Engineer: What surface of the bacterial arsenite methyltransferase does this minibinder cover?

Analyst: A largely hydrophobic helical stretch near the target's N-terminus, plus neighbouring loops that mix greasy and positively charged side chains. All structures and binding outcomes here are computed, with no measured affinities behind them.

Engineer: The target is: MRKEKRPYVCPTELAGSLDNILRKAVHNPRKILEPYIRKNMTVLDLGCGPGYFTTELARLVGAEGRIIGVDLQQGMLEKTIRKIRGTYLEQRVKIHKCQEDKIGVPEKVDFVLLFWMIHEVPDQQRLFRELKSILNPDGRIWIIEPKIHVRKRSFNNMITLCELSGFEIIDRPKVCLSRTVLLSIRNK

The starting binder, 63 residues in three helices, is: MEEQIMKIFEYGLKEGDTDEAFGFKMVSMSLLKKFKEEGDKKLLKQFKKYLDALEEVVKEDEE

The predicted pose of the binder on its target:
């Protein structure tokens, strides 16, 4: 009987599910992160969602490292918590709910991962200013944006804003279906 | 839609993303088959829009 109705489901939610399924087919967190994440790092996973990268970050940084998982949505943070709680990784991960206009992390970090989230940030200049204030001097920021949603011009405009904010480009690592840039604080 | 999936797959191979291209192809073909068998017009339409968007990525890189 095809007339039975489920509770109303938002079309955007369904599109997000398809994106999630296809992402998992093309994005291997270990393959992506392993070349860049070192033991003992404090890593900010900004826009961590349901923790897809968070768990691998926690594995890579080791027992003396730390992950700060940050998201605007409490429901996403709860999914991340459920993945970590009761595992050997639990002590390595802190969860932090941010505000729309403020990250609010009170500690310095060695690495910031922004995976497919920065195009949703309304004030990127403020974001980069706050990130600079919490990044250790030798720290790195890795911005990864989806080609499907972020055109070359928009990505390049964001990079220009990063450079104006005092960052410099170190590298453009390859991630499937993504535009990426690896940044450090400019020392000159 | 199968033709779109193959075009995007070939793009992935051309970019050197061999493992990712095969993963995309396998999952995409499986989803297409499932949605067709279930007759879910809404999911097929959403999947088509997603494939259209990916084709635009291929076209952008060819420019």
């Amino acid at each position: 009987m095809r007339k039975e109705k489920r509770p109303y489901v938002c079309p955007t939610e369904l599109a997000g599910s398809l994106d999630n399924i296809l992402r998992k087919a093309v994005h291997n967190p270990r393959k992506i992160l392993e070349p860049y994440i070192r033991k003992n790092m404090t890593v900010l996973d900004l826009g961590c969602g349901p923790g897809y990268f968070t768990t691998e970050l926690a594995r890579l940084v080791g027992a003396e490292g730390r992950i700060i998982g940050v998201d605007l949505q409490q429901g996403m943070l709860e999914k991340t918590i459920r993945k970590i709680r009761g595992t050997y990784l639990e002590q390595r991960v802190k969860i932090h709910k941010c505000q729309e206009d403020k990250i609010g992390v009170p500690e310095k970090v060695d690495f910031v991962l922004l995976f497919w989230m920065i195009h949703e940030v309304p004030d990127q200049q403020r974001l980069f200013r706050e990130l600079k204030s919490i990044l250790n001097p030798d720290g790195r920021i890795w911005i990864i944006e989806p080609k499907i949603h972020v055109r070359k011009r928009s990505f390049n405009n964001m990079i220009t804003l990063c450079e104006l904010s005092g960052f410099e480009i170190i590298d453009r690592p390859k991630v499937c279906l993504s535009r990426t840039v690896l940044l450090s604080i400019r020392n000159k | 839609m199968e033709e779109q999936i193959m075009k995007i797959f070939e793009y992935g191979l051309k970019e050197g993303d061999t493992d990712e291209a095969f993963g995309f192809k396998m999952v995409s073909m499986s989803l297409l088959k499932k949605f067709k068998e279930e007759g879910d017009k809404k999911l097929l339409k959403q999947f088509k829009k997603y494939l259209d968007a990916l084709e635009e990525v291929v076209k952008e890189d060819e420019e």

Does the swap E20V, in helix 2, make it stick better?

Analyst: No, predicted binding is far worse, and the starting design remains the current lead. The binder's Glu20 rests against the target's Val26 and Cys176 and forms a salt bridge with its Lys31. With valine, no reliable bound arrangement emerges. A short, uncharged side chain cannot pair with that lysine, which may explain the loss.

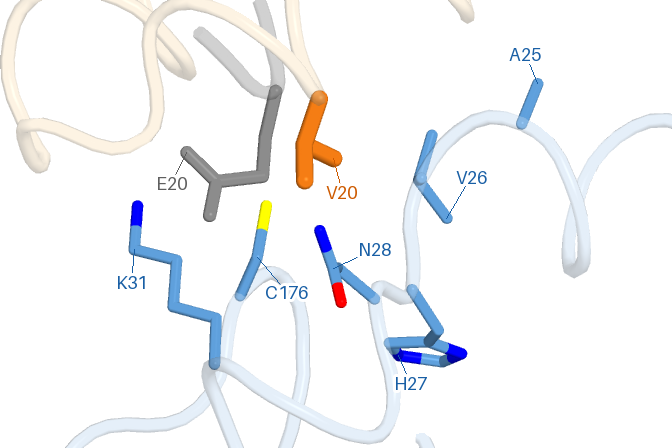
E20V near the target's Val26, Lys31 and Cys176, with the old side chain gray, the new one orange and target residues blue. Each close-up shows one of several predicted models, with close polar atoms joined by dashes; the description keeps to bonds found in a majority of the models.

Engineer: True or false: E60Y, in helix 3, strengthens binding.

Analyst: False; it is predicted to get much weaker. The binder's Glu60 lies against the target's Arg151, hydrogen-bonds to the backbone of Lys152 and pairs with Arg179. The tyrosine variant has no trustworthy placement, but a bulky neutral ring is presumably a poor substitute for an acid in such a basic patch.

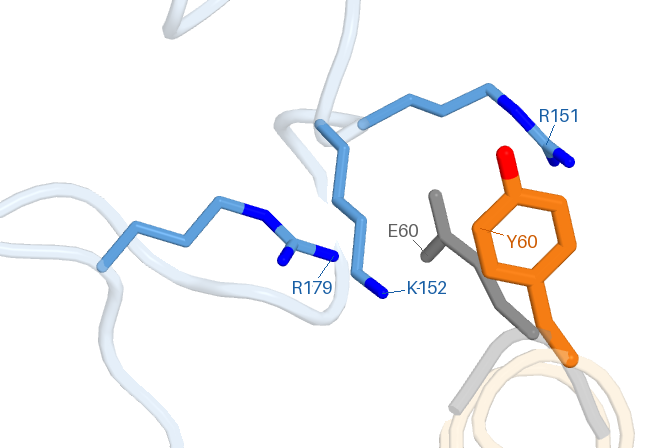
E60Y, laid onto the earlier design's pose, beside the target's Arg151, Lys152 and Arg179.

Engineer: Is L54I, also in helix 3, bad news?

Analyst: No, the prediction is neutral. Leucine touches the target's Ile148 and Leu177, while isoleucine keeps only Ile148, and the binder's Glu60 loses its hydrogen bond to the target's Lys152. A similarly sized hydrophobe seems adequate, but Leu54 stays.

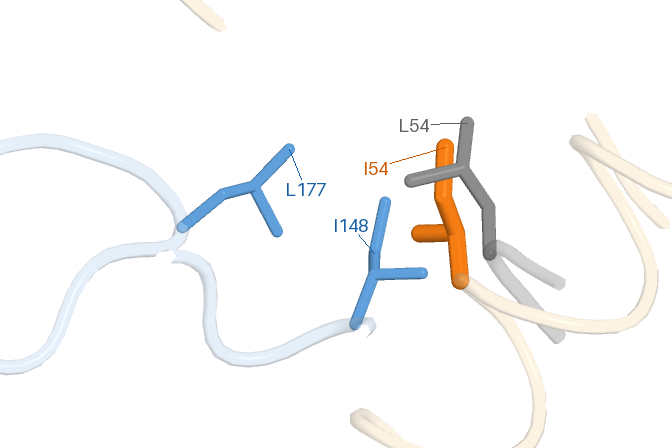
L54I with the target's Ile148 and Leu177.

Engineer: Verdict on D17F, in the loop after helix 1?

Analyst: Beneficial in the model, so it becomes the current lead. Aspartate forms a salt bridge with the target's Lys174 and touches Cys176. Phenylalanine gives up the charge pair and lies along Lys174, Val175 and Cys176. Covering that loop with a nonpolar ring is probably worth more than a salt bridge that competes with water.

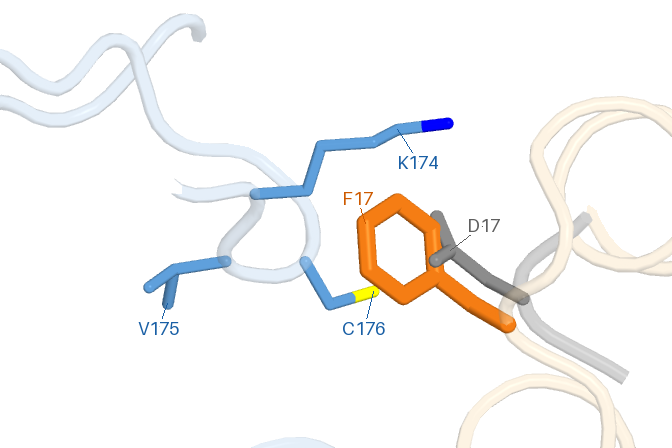
D17F with the target's Lys174, Val175 and Cys176.

Engineer: What is the expected outcome of D19N, in helix 2, relative to the current lead?

Analyst: Likely impaired, so it is dropped. In this lead the binder's Asp19 forms a salt bridge with the target's Lys31, which asparagine only grazes. The two side chains have nearly the same shape, pointing to the missing charge as the cause.

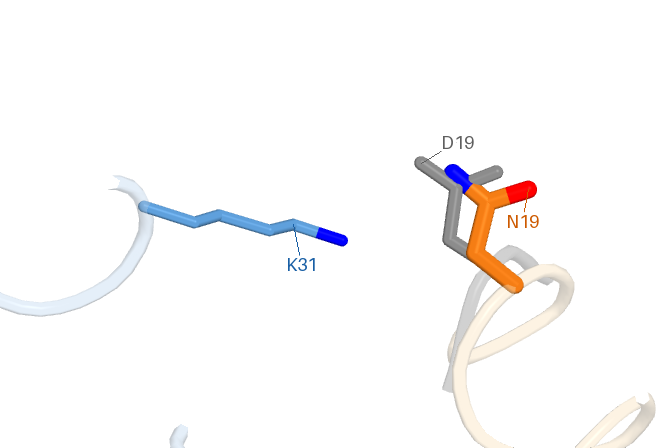
D19N with the target's Lys31.

Engineer: Does G12I, in helix 1, improve the grip on the target?

Analyst: Yes, predicted binding improves greatly, and the current lead now carries D17F+G12I. Glycine makes no lasting contact, whereas isoleucine reaches the target's Cys176 and Leu177. The binder's Tyr11 also gains the target's Leu177, and its Leu31 gains the target's Ile21. Filling empty space with a hydrophobe, and perhaps steadying the helix, apparently outweighs the loss of the binder's Asp19 salt bridge in this step.

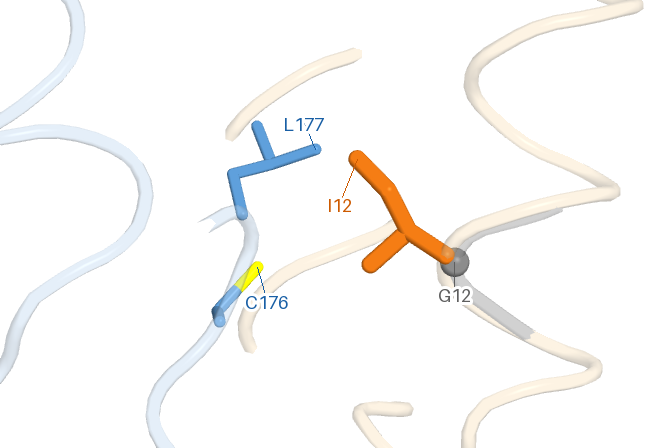
G12I with the target's Cys176 and Leu177.

Engineer: True or false: A53G, in helix 3, tightens binding.

Analyst: False; computed binding is essentially unchanged, and Ala53 stays. Alanine's methyl sits against the target's Ile148, which glycine hardly reaches, and the binder's Leu31 slips off the target's Ile21. That methyl seems to contribute little.

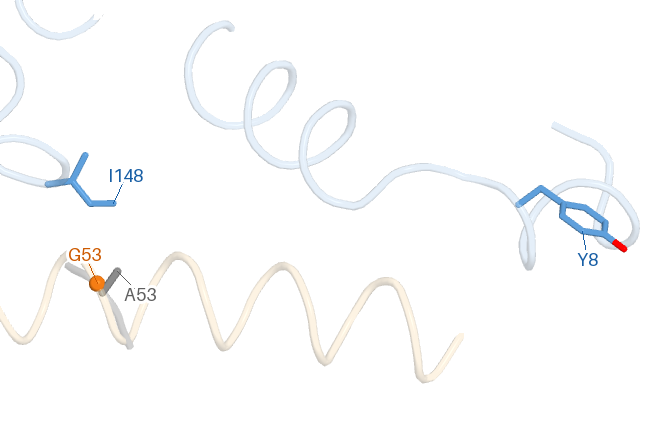
A53G with the target's Tyr8 and Ile148.

Engineer: Is E56D, one turn further along, bad news?

Analyst: No, it is predicted to be neutral and is not kept. Glutamate only brushes the target's Arg151, and the shorter aspartate has no consistent partner. There is little contact here to lose.

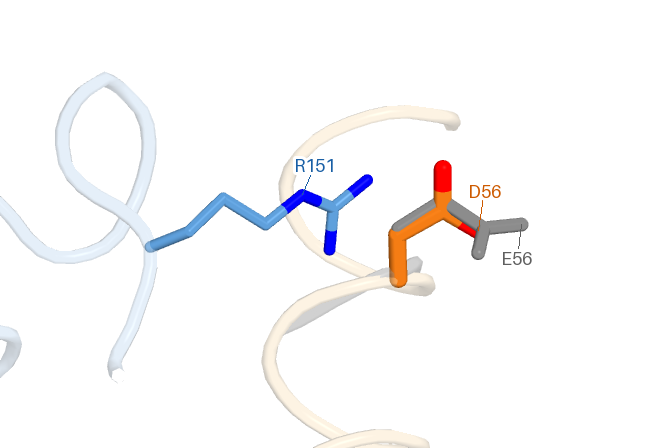
E56D with the target's Arg151.

Engineer: Verdict on F47L, also in helix 3?

Analyst: Neutral by prediction, leaving the current lead in place. Phenylalanine skims the target's Leu18, and leucine settles against it. The binder's Leu31 shifts from the target's Ile21 to Leu22, and its Gln46 picks up the target's Ala15. The packing seems to rearrange without a net gain.

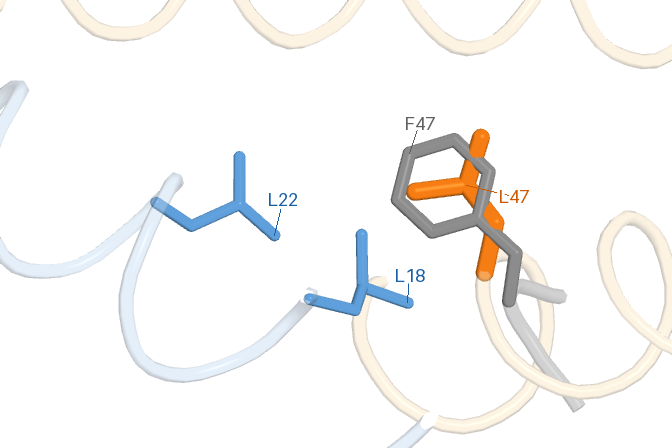
F47L with the target's Leu18 and Leu22.

Engineer: How is L43M, a turn earlier, expected to compare?

Analyst: Likely comparable, so Leu43 remains. Leucine contacts the target's Leu14, and flexible methionine extends to Leu18 as well. Meanwhile the backbone hydrogen bond from the binder's Glu15 to the target's Lys174 disappears. Either hydrophobe appears to suit this greasy spot.

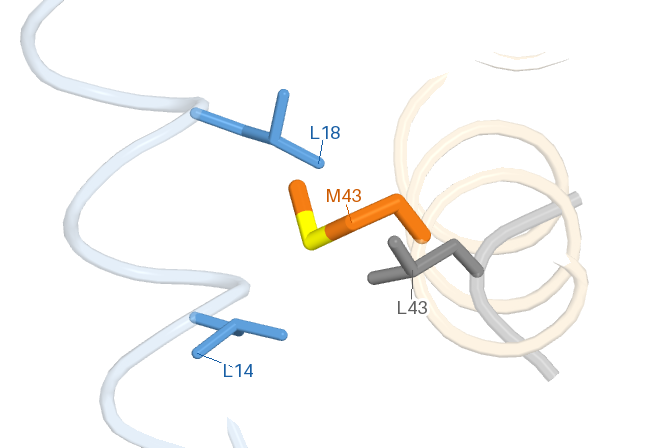
L43M with the target's Leu14 and Leu18.

Engineer: Does E20R, in helix 2, make the binder stick better?

Analyst: No, modelled binding is far worse. Arginine retains glutamate's packing on the target's Val26 and Cys176, but loses the salt bridge and puts a positive charge near the target's Lys31. The binder's Glu15 hydrogen bond also goes, and a new pairing of its Asp61 with the target's Arg179 does not compensate. Packing alone seems insufficient at this position.

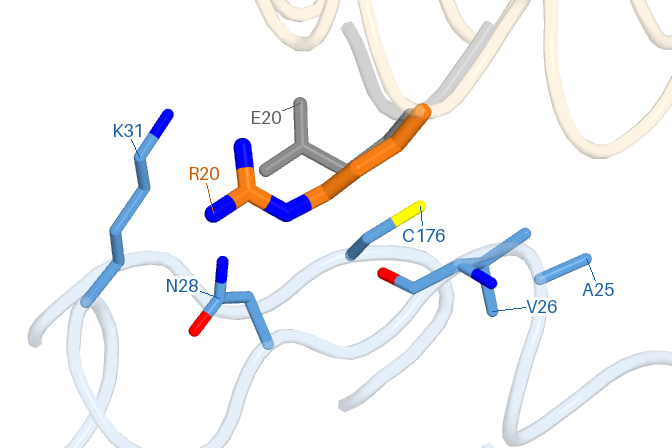
E20R with the target's Val26, Lys31 and Cys176.

Engineer: True or false: K49L, in helix 3, strengthens binding.

Analyst: False; the prediction barely moves, and Lys49 stays. Neither lysine nor leucine holds a contact with the target, so the added hydrophobic surface presumably has nothing to cover.

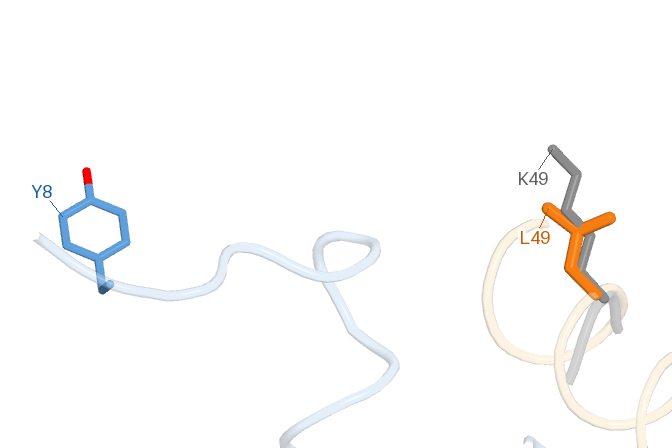
K49L with the target's Tyr8.

Engineer: Is E56P, in the same helix, bad news?

Analyst: Yes, predicted binding suffers. Proline, like glutamate, only grazes the target's Arg151, but distant contacts shift. The binder's Phe24 moves from the target's Leu22 to Val26, its Leu31 and Phe47 gain the target's Leu22, its Leu43 leaves the target's Leu14, and its Glu15 hydrogen bond breaks. Since aspartate is tolerated here, the likely cause is proline distorting the helix, as it lacks a backbone NH.

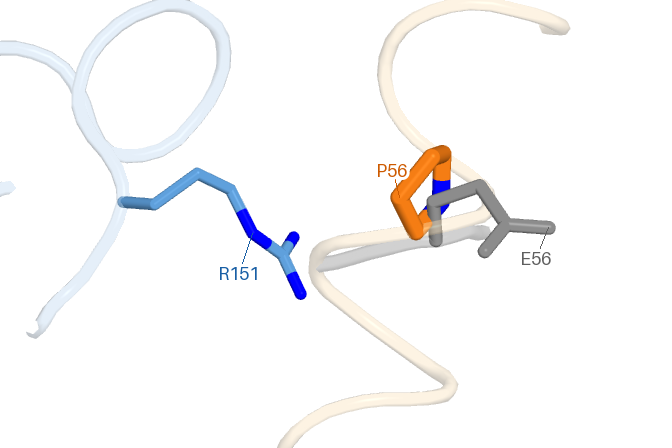
E56P with the target's Arg151.

Engineer: Verdict on Q46R, earlier in helix 3?

Analyst: Neutral in the model, and not carried forward. Glutamine and arginine both lie against the target's Leu14. The binder loses its Glu15 hydrogen bond, and its Leu31 and Val57 come off the target's Ile21 and Ile148, respectively. The contacts do not explain why this costs so little.

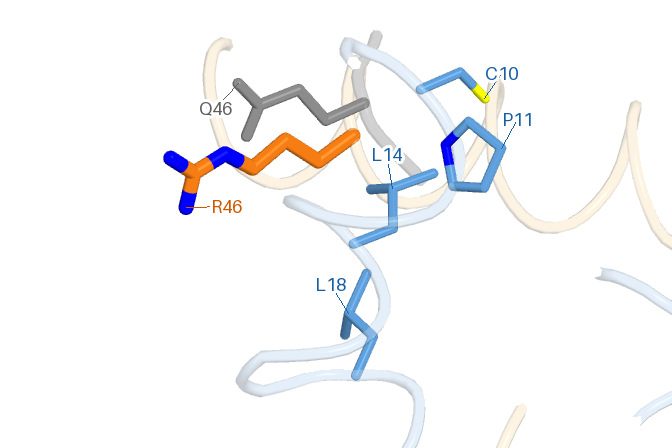
Q46R with the target's Pro11, Leu14 and Leu18.

Engineer: What is expected from F24T, in helix 2?

Analyst: Likely weaker binding than the current lead. Phenylalanine presses on the target's Leu22, while threonine makes only glancing contact with Leu22, Ala25 and Val26. The binder's Leu31 also loses the target's Ile21. Threonine is probably too small and polar to cover this hydrophobic face.

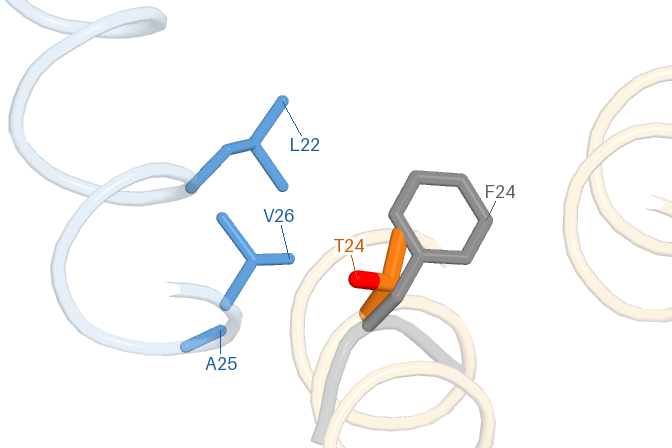
F24T with the target's Leu22, Ala25 and Val26.

Engineer: Does Q46E, in helix 3, help the binder hold on?

Analyst: No, predicted binding stays roughly where it is, and Gln46 remains. Glutamate keeps glutamine's contact with the target's Leu14 and adds Pro11. With neutral, positive and negative side chains faring alike, charge seems unimportant here.

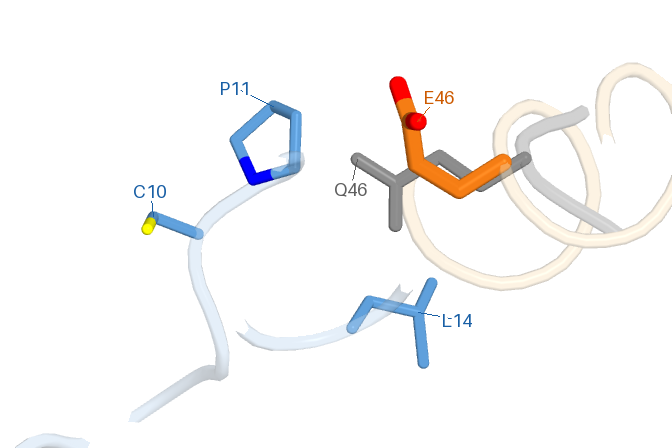
Q46E with the target's Pro11 and Leu14.

Engineer: True or false: E20D, in helix 2, improves binding.

Analyst: False; computed binding gets much weaker. Aspartate preserves the charge and the packing on the target's Val26 and Cys176, yet the salt bridge to Lys31 is gone, presumably because the side chain is one carbon too short. The binder's Glu15 hydrogen bond is lost too, but that also happens in neutral steps, making it a less likely cause.

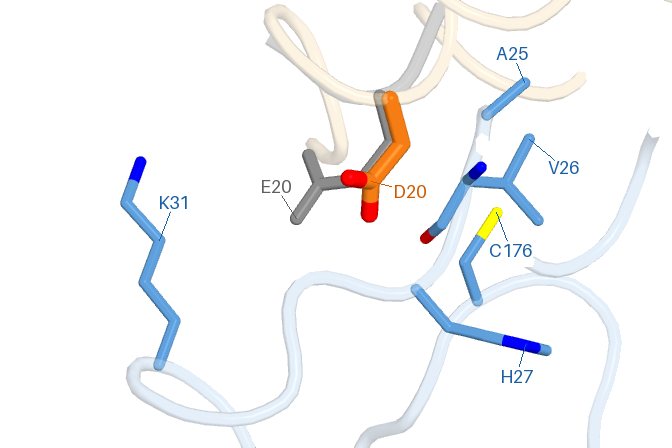
E20D with the target's Val26, Lys31 and Cys176.

Engineer: Is E20Y, at the same position, bad news?

Analyst: Yes, predicted binding suffers badly. Tyrosine keeps the target's Val26 and Cys176 and adds His27 and Leu177, but has no salt bridge to Lys31. The binder's Ile12 loses the target's Cys176, its Val27 loses the target's Ala25, and its Glu15 hydrogen bond goes. The ring may crowd its neighbours, though what every replacement here lacks is an acid with glutamate's reach.

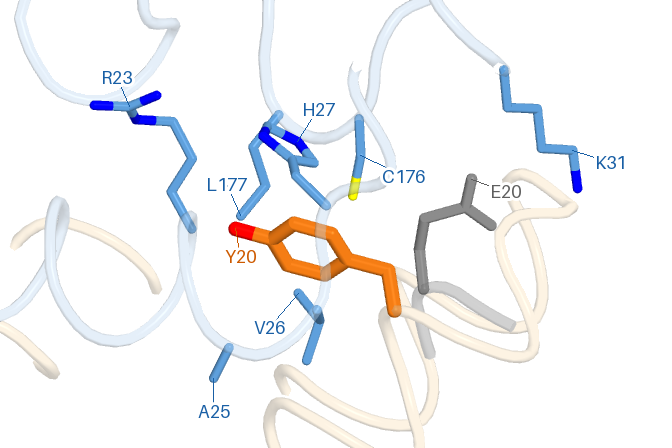
E20Y with the target's Val26, His27, Lys31, Cys176 and Leu177.

Engineer: Which design is best overall?

Analyst: The one carrying D17F+G12I, predicted to bind far better than the start, with a confidently modelled interface. Its sequence is: MEEQIMKIFEYILKEGFTDEAFGFKMVSMSLLKKFKEEGDKKLLKQFKKYLDALEEVVKEDEE

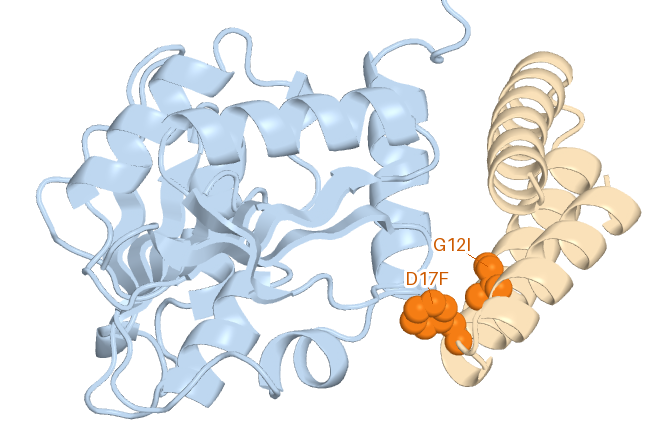
The final complex, with the target pale blue, the binder pale orange and the side chains changed by D17F+G12I as orange spheres.

Engineer: So what does this target want from a binder?

Analyst: The predictions favor hydrophobic cover on the target's loop from Lys174 to Leu177, supplied by the binder's Ile12 and Phe17, with Tyr11 alongside. They also favor a large nonpolar side chain, such as the binder's Phe24, against the target's Leu22. The binder's Tyr50 spans the target's Leu18, Leu22 and Ile148 and hydrogen-bonds to its Asp19, though no swap tests its importance.

Around that packing, they favor well-placed acids: the binder's Glu20 reaching the target's Lys31, and its Glu60 facing the target's Lys152 and Arg179. The binder's Asp19 helps in an earlier lead, although its salt bridge is absent from the final model.

Binder positions 43, 47 and 54 accept the other hydrophobes tried, and 46, 49 and 53 look permissive, with no predicted gain. The changes to avoid, on these predictions, are shortening, neutralizing or reversing the charge of Glu20, trading Glu60 for a neutral ring, shrinking Phe24 to a small polar residue, and putting proline inside helix 3.